Scientist: The target is a molybdenum-binding protein from Campylobacterales, possibly just one domain of it: MANQAEIIKQYLNENGKINCLDGFKLARKLNIDPGEIAELTKKYGIKIDNCELGVFGDNDFGERRDDIYEKLSLKADNEKKLECSVAWEVAQEFSLKKVGSTTKKSDIEVIYCQLGCFRRRIHHGSKS

The starting nanobody, numbered sequentially along its chain, is: QVQLQESGGGLVQPGGSLRLSCSASGSTSSIYYMGWYRQALGKQRELVANITSGGRTYYIDSVKGRFTISRDNAKNMVYLQMNSLKPEDTAVYFCNAADEYSYLFDDEDRYWGQGTQVTVSS

Co-folded model of the target and the binder:
């Protein structure tokens, strides 16, 4: 049976990081809460990359959609902060890529990363 | 493995009502999302409504106020009460289940029923 380090290595991208979406697959493989992933991978010196909502990384995002923005804004708080999990709920109707393209190109601040990478407003030095 | 069984489809007049039911069996302990999608002839399958194991609901705009999704976690059942039905609601309705870790643009960890026809016609 592969040990934890060997399992984690199977999810590395070309840059030795773990893409956001693969972080959820890793949590499933390890049978742990996704919220534990960022802390776990940090112990191995591995960073999470390519946030599906565009908070960090280099995903290629498309055009913002005003109908999606309107729905996200209704679920955001009065300071335009929106939990990552809530944005993923809106993605049930459209797609995660379209929602991420909209959050990336809007005034919505994504908070509470489901993998534990960030909780509130992120300074650049704390993203990775 | 999860198996889904839909029931409750049929023919109904405009303004009428139907209630769809779906039971889940098998390895159901990881199911987080249950919901309903529909596919009209010649169109892409679209979400209608979803509900989480905690009871949080999501509806597309065209059905808000007319459709109600509900769930019985103990029985692994999900229901769609469809009121004020319109001809544009005519479609095959599919029950869907997914675990907490599902990827919303990837069908890898989703389970689907075989579908039930809903026809709204005068």
């Amino acid at each position: 049976m592969a040990n934890q380090a060997e399992i984690i290595k199977q999810y590395l991208n070309e840059n030795g990081k773990i893409n956001c979406l693969d972080g959820f697959k890793l949590a499933r493989k390890l049978n742990i809460d996704p919220g534990e992933i960022a802390e776990l991978t940090k112990k191995y010196g591995i960073k999470i990359d390519n946030c599906e909502l565009g908070v960090f990384g280099d995903n290629d995002f498309g055009e913002r959609r005003d109908d999606i923005y309107e729905k996200l804004s209704l679920k955001a708080d009065n300071e335009k902060k929106l939990e990552c999990s809530v944005a993923w709920e809106v993605a049930q109707e459209f797609s995660l890529k379209k929602v991420g393209s909209t959050t990336k190109k809007s005034d919505i601040e994504v908070i509470y990363c489901q993998l534990g990478c960030f909780r509130r407003r992120i300074h650049h030095g704390s993203k990775s | 493995q999860v198996q889904l069984q839909e029931s409750g489809g049929g023919l109904v007049q405009p303004g009428g009502s139907l209630r769809l039911s779906c039971s889940a069996s098998g390895s159901t302990s990881s199911i987080y999302y249950m919901g309903w999608y529909r596919q009209a002839l010649g169109k892409q399958r679209e979400l209608v409504a979803n509900i989480t194991s905690g009871g949080r609901t999501y509806y597309i705009d065209s059905v808000k106020g007319r459709f109600t999704i509900s769930r019985d976690n103990a029985k692994n059942m999900v229901y769609l009460q469809m009121n004020s039905l319109k001809p544009e609601d005519t479609a095959v309705y599919f029950c869907n289940a997914a675990d907490e870790y599902s990827y919303l643009f990837d069908d890898e960890d989703r389970y689907w029923g075989q579908g039930t026809q809903v026809t709204v016609s005068s």

Colleague: All the structures and binding outcomes here are computed predictions rather than measurements.

Scientist: The first trial changes the nanobody's Tyr58 to His, in CDR2. Is binding tightened or loosened?

Colleague: Loosened, going by the prediction. Histidine offers a smaller, more polar ring, but neither version settles into a reliable pose, so I can't tie the result to a contact.

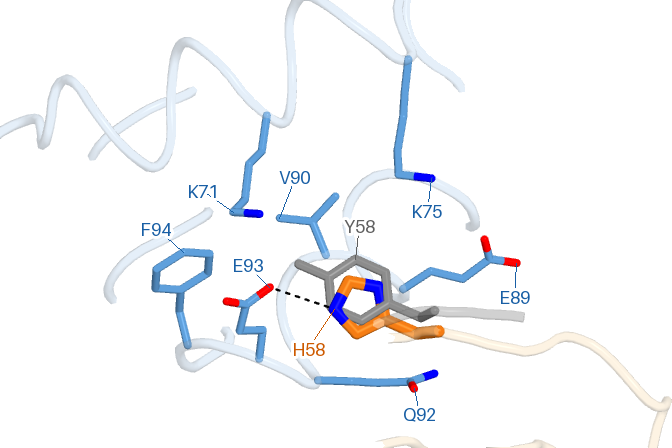
Tyr58 to His near the target's Lys71, Val90 and Glu93, with the old side chain gray, the new one orange and target residues blue. Each close-up shows one of several predicted models, with close polar atoms joined by dashes; only those that persist from model to model count as bonds in the text.

Scientist: Does Tyr58 to Ala leave binding intact?

Colleague: No, it is predicted to impair binding. Alanine removes the ring altogether, and the nanobody's placement remains uncertain.

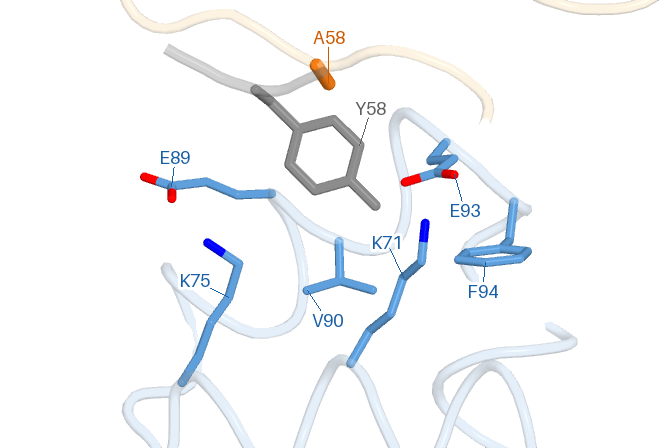
Tyr58 to Ala, with the target's Lys71, Val90 and Glu93.

Scientist: What is your verdict on Asn50 to Tyr, also in CDR2: a help, a hindrance or neither?

Colleague: A predicted hindrance. A small amide becomes a bulky aromatic, though without a dependable pose I can't say whether crowding is responsible.

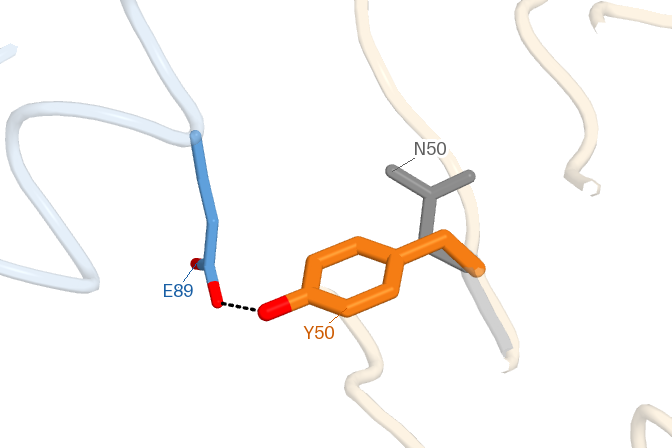
Asn50 to Tyr near the target's Glu89, with the old binder overlaid on the new pose.

Scientist: What happens to binding with Phe105 to Tyr, in CDR3?

Colleague: It is expected to go down. The ring gains a hydroxyl, but no trustworthy interface emerges to explain the drop.

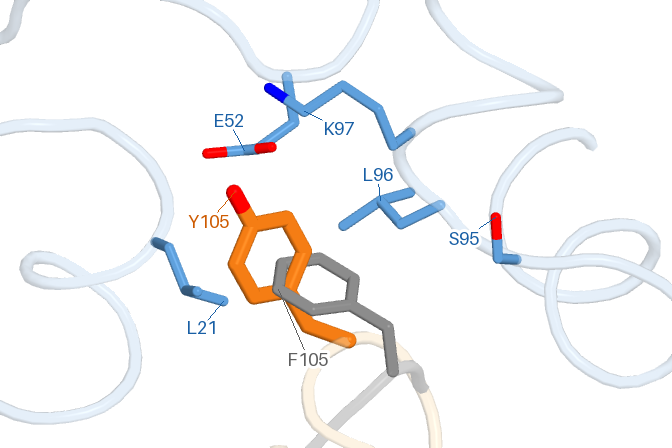
Phe105 to Tyr, with the target's Leu21, Glu52 and Leu96.

Scientist: With Arg56 to Ala in CDR2 and Asp106 to Arg in CDR3, is binding tighter or looser?

Colleague: Looser, as modelled. One loop loses a positive charge and the other turns a negative charge positive. The pose is unresolved, and neither edit can be singled out.

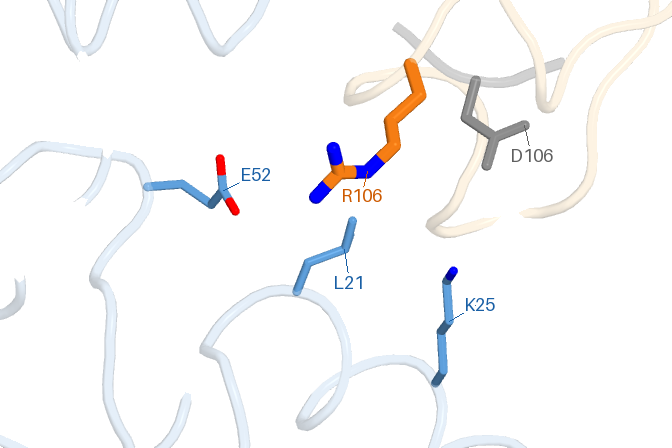
Asp106 to Arg, with the target's Leu21, Lys25 and Glu52.

Scientist: Does binding survive Tyr58 to Ser?

Colleague: It is predicted to suffer. Serine keeps a hydroxyl without the ring, and again there are no reliable contacts to interpret.

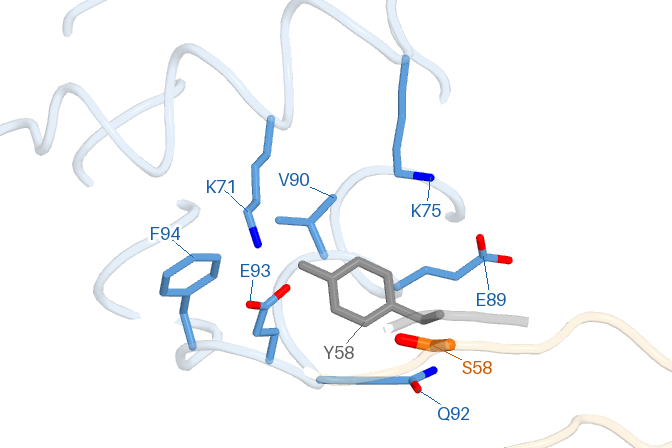
Tyr58 to Ser, with the target's Lys71, Glu89 and Glu93.

Scientist: Is Tyr101 to Ser, in CDR3, a help or a hindrance?

Colleague: A hindrance, by the prediction. The loop gives up a large aromatic surface and the placement stays uncertain, so the starting design is still the parent sequence.

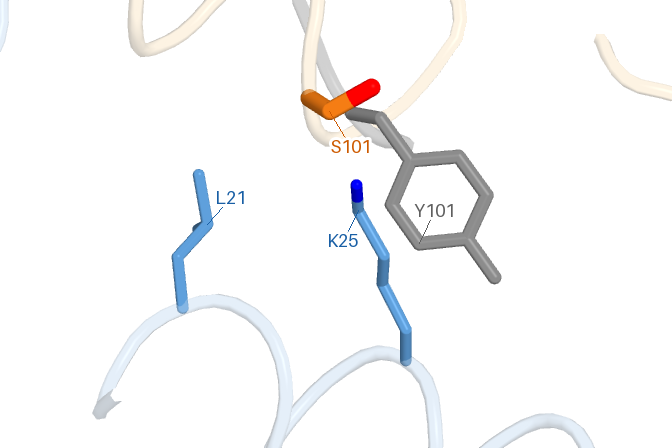
Tyr101 to Ser near the target's Leu21 and Lys25, with the old binder overlaid on the new pose.

Scientist: What happens to binding in the Asp109 to Met variant, also in CDR3?

Colleague: It likely goes up, and a credible pose now appears in the model, with Met109 against the target's Arg28. Methionine's flexible, uncharged side chain can lie along the hydrocarbon part of an arginine, which may contribute. With no reliable earlier pose, I can't say what the aspartate was doing. This becomes the parent sequence.

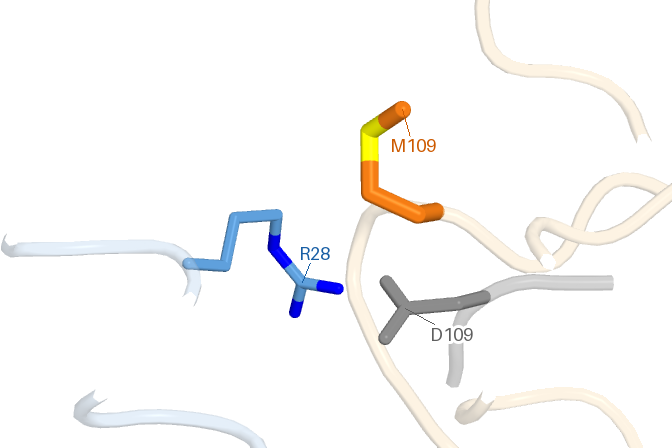
Asp109 to Met, with the target's Arg28.

Scientist: On that parent, does Tyr101 to Phe tighten or loosen binding?

Colleague: The prediction is that it loosens it. Tyr101 rests on the target's Phe24, Pro34 and Gln114, while phenylalanine keeps only Phe24. Elsewhere, the nanobody's Leu104 leaves the target's Gln92, Phe105 leaves Trp88, and Glu108 loses its salt bridge to Arg28. Removing the hydroxyl seems to unsettle CDR3 in this background.

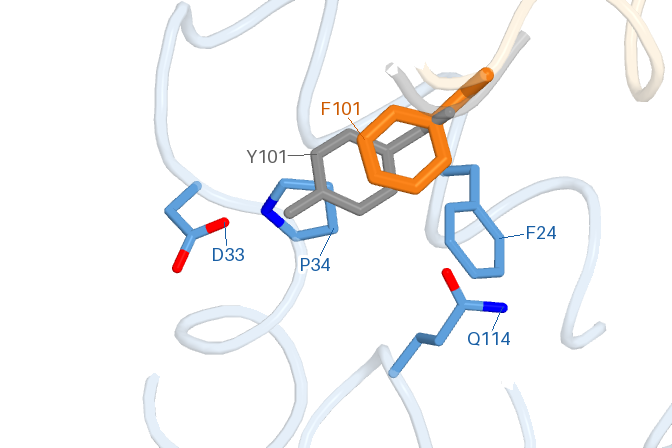
Tyr101 to Phe, with the target's Phe24, Pro34 and Gln114.

Scientist: Does Leu104 to Val, in CDR3, leave binding intact?

Colleague: Yes, and it is predicted to improve it. Leucine lies against the target's Trp88, Ala91, Gln92 and Leu96. Valine keeps Trp88 but meets Phe24 and Lys25 instead, and the nanobody's framework Leu47 gains contact with the target's Glu93. A shorter branched side chain may let the nanobody seat differently while staying hydrophobic beside the target's aromatic rings. Val104 joins the parent sequence.

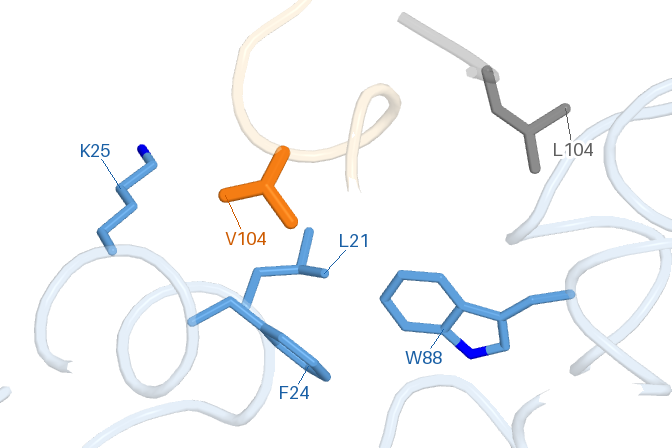
Leu104 to Val near the target's Phe24, Lys25 and Trp88, with the old binder overlaid on the new pose.

Scientist: With Val104 in place, what is your verdict on Tyr101 to Phe?

Colleague: A predicted hindrance. Phenylalanine retains the tyrosine's contacts with the target's Phe24 and Pro34 and even adds Trp88, so the contacts don't explain the loss.

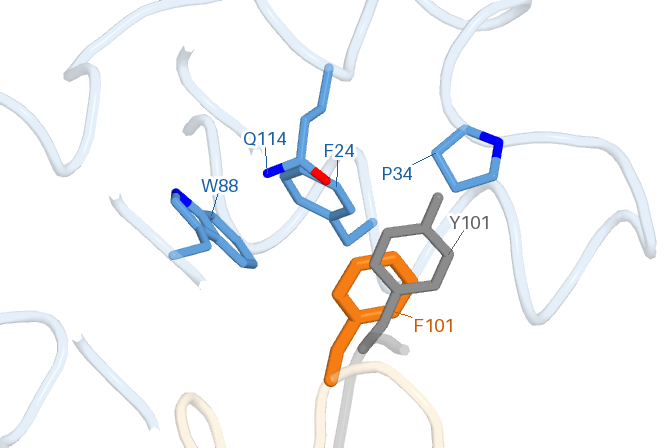
Tyr101 to Phe, with the target's Phe24, Pro34 and Trp88.

Scientist: What does Tyr58 to Ser do to binding on this parent?

Colleague: It is expected to lower it. Tyr58 hydrogen-bonds to the target's Lys71 and Glu93 and packs against Lys75, Val90 and Glu93. Serine holds no lasting contact, and a new hydrogen bond from the backbone of the nanobody's Tyr59 to the target's Lys71 evidently doesn't compensate. The site seems to favor a long ring with a polar tip, which would also fit the earlier histidine and alanine results.

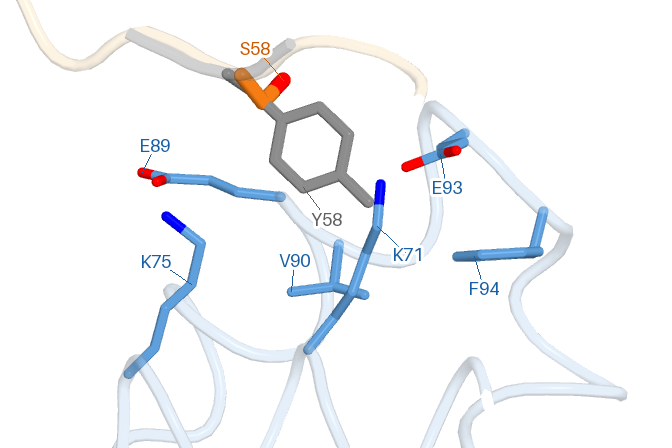
Tyr58 to Ser, with the target's Lys71, Lys75, Val90 and Glu93.

Scientist: With Tyr33 to Phe in CDR1 and Val104 to Ala together, is binding tightened or loosened?

Colleague: Greatly loosened, in the prediction. Tyr33 lies against the target's Glu89 and Gln92, whereas phenylalanine only grazes Gln92. Ala104 keeps the target's Trp88 but loses Phe24 and Lys25. Both edits thin the packing, so I can't divide the blame.

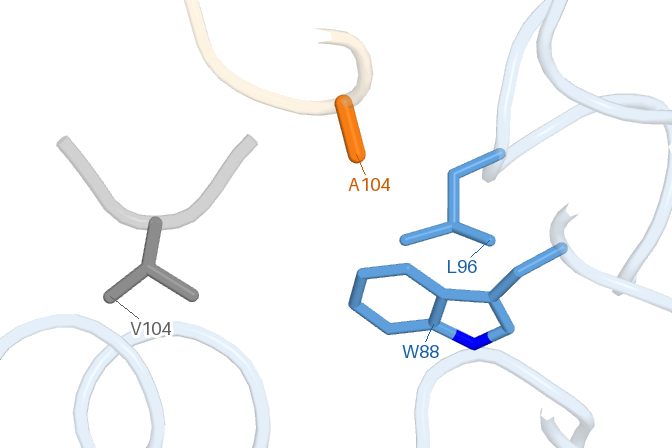
Val104 to Ala near the target's Trp88 and Leu96, with the old binder overlaid on the new pose.

Scientist: Do Thr52 to Asn in CDR2 and Ala98 to Gly in CDR3 leave binding intact?

Colleague: Yes, and together they are predicted to improve it. Thr52 only brushes the target's Glu89, and neither Asn52 nor either residue at 98 makes steady contact. The changes appear elsewhere: the nanobody's Tyr101 gains the target's Trp88 and Phe105 gains Phe24, while Tyr103 stops packing against Trp88. Glycine's flexibility might let CDR3 resettle, but neither edit is tested alone. Both enter the parent sequence.

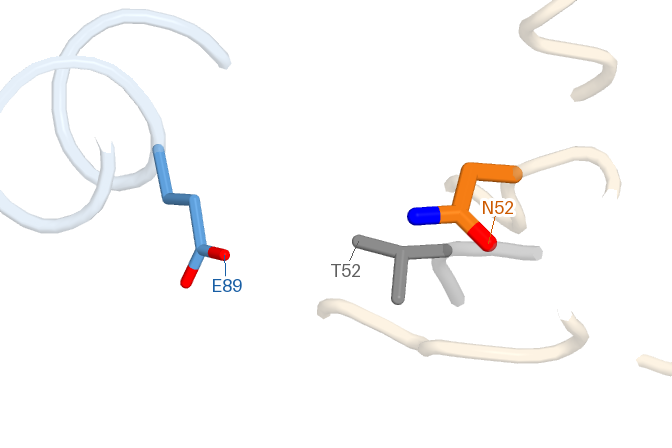
Thr52 to Asn, with the target's Glu89.

Scientist: In this background, is Tyr101 to Phe a help, a hindrance or neither?

Colleague: Neither, really, as predicted. Both rings touch the target's Phe24, Pro34 and Trp88, so the ring seems to do the work here. The hydroxyl's value apparently depends on the surrounding sequence. The parent keeps tyrosine.

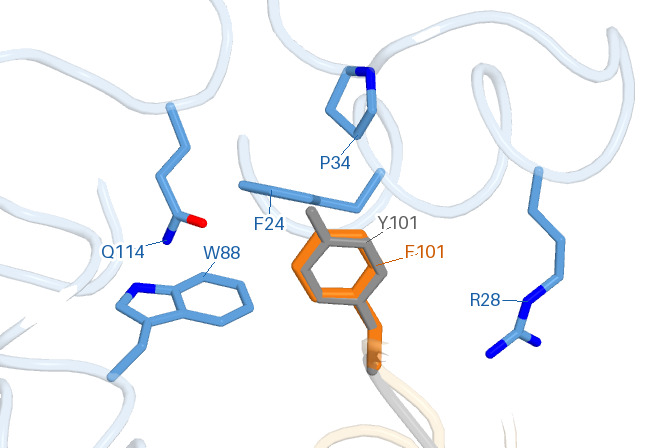
Tyr101 to Phe, with the target's Phe24, Pro34 and Trp88.

Scientist: What happens to binding with Arg56 to Asn plus Tyr58 to Pro?

Colleague: It is predicted to fall sharply, and the pose becomes unreliable. In the parent, Arg56 packs and forms a salt bridge with the target's Glu89, despite the like charge of Lys75 nearby. Tyr58 covers the target's Glu89, Val90, Gln92 and Glu93 and hydrogen-bonds to Glu93. Asparagine lacks the charge, and proline lacks the aromatic ring and constrains the backbone. Either could matter.

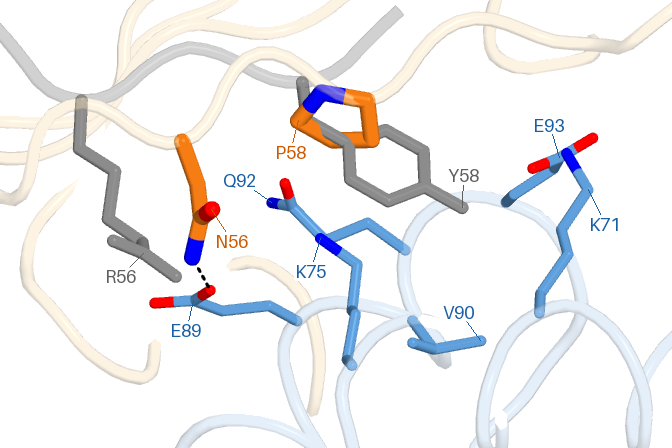
Arg56 to Asn and Tyr58 to Pro, with the target's Lys75, Glu89, Val90 and Glu93.

Scientist: Does Tyr33 to Ile tighten or loosen binding?

Colleague: It loosens it greatly, by the prediction. Tyrosine rests on the target's Gln92, which isoleucine scarcely reaches. Phenylalanine also fell short in the earlier paired edit, so tyrosine's full length and polar tip may matter beside this polar residue.

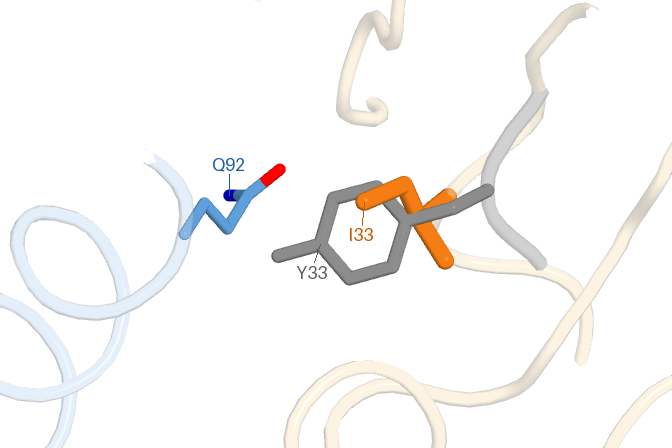
Tyr33 to Ile, with the target's Gln92.

Scientist: Does Tyr103 to Pro, in CDR3, leave binding intact?

Colleague: No, predicted binding is far weaker. Tyr103 hydrogen-bonds to the backbone of the target's Trp88 and lies against Ala91 and Gln92. Proline keeps only Gln92, which the nanobody's Tyr33 now loses. Proline has no hydrogen-bond donor and may also reshape the loop.

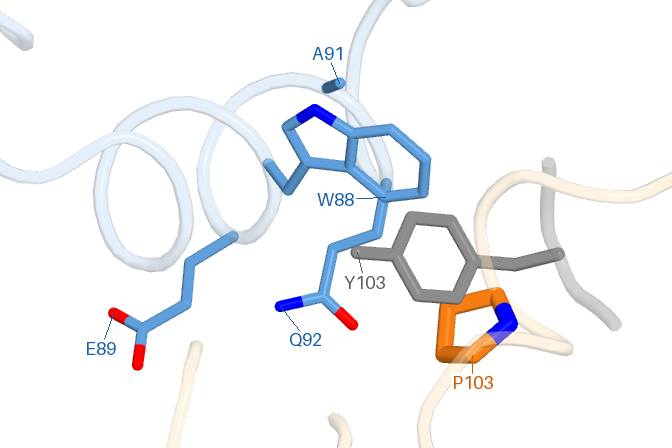
Tyr103 to Pro, with the target's Trp88, Ala91 and Gln92.

Scientist: Which design comes out best overall?

Colleague: The one carrying Thr52 to Asn, Ala98 to Gly, Leu104 to Val and Asp109 to Met. It is predicted to bind far better than the start, with moderate confidence in the interface: QVQLQESGGGLVQPGGSLRLSCSASGSTSSIYYMGWYRQALGKQRELVANINSGGRTYYIDSVKGRFTISRDNAKNMVYLQMNSLKPEDTAVYFCNAGDEYSYVFDDEMRYWGQGTQVTVSS

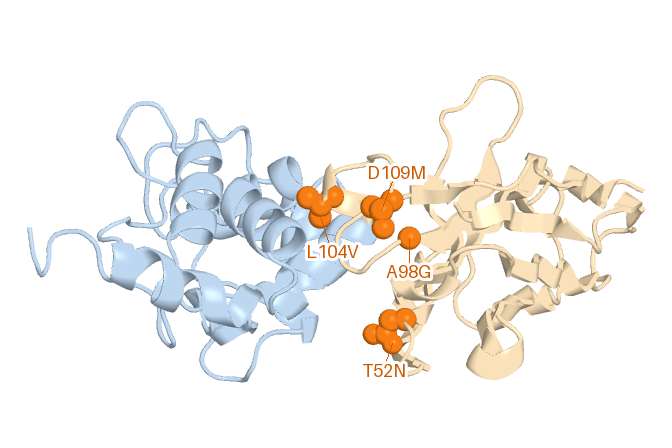
The final complex, with the target pale blue, the binder pale orange and side chains that differ from the start as orange spheres.

Scientist: So what does this target want from a binder?

Colleague: The predictions favor covering a largely helical surface with aromatic and hydrophobic side chains. In CDR3, that means a ring at 101 against the target's Phe24, Pro34 and Trp88, with tyrosine the safer choice. Valine suits 104, finally resting on the target's Trp88 and Leu96, while Phe105 covers its Leu21, Phe24 and Lys25.

Along the target's helix from Trp88 to Glu93, they favor the nanobody's tyrosines at 33, 58 and 103, which supply packing and, at 58 and 103, hydrogen bonds. The nanobody's Asn50 hydrogen-bonds to the target's Gln92, and framework Leu47 and Ile60 lean on its Glu93.

Salt bridges complete the modelled interface: the nanobody's Arg56 with the target's Glu89, Asp61 with Lys71, and Asp99 and Asp107 with Arg28. Even so, methionine is favored over aspartate at 109, although it keeps no steady target contact in the final model. Asn52 and Gly98 are supported only as a pair.

The predictions argue against shrinking those tyrosines, putting proline at 103, or replacing Arg56 and Tyr58 together.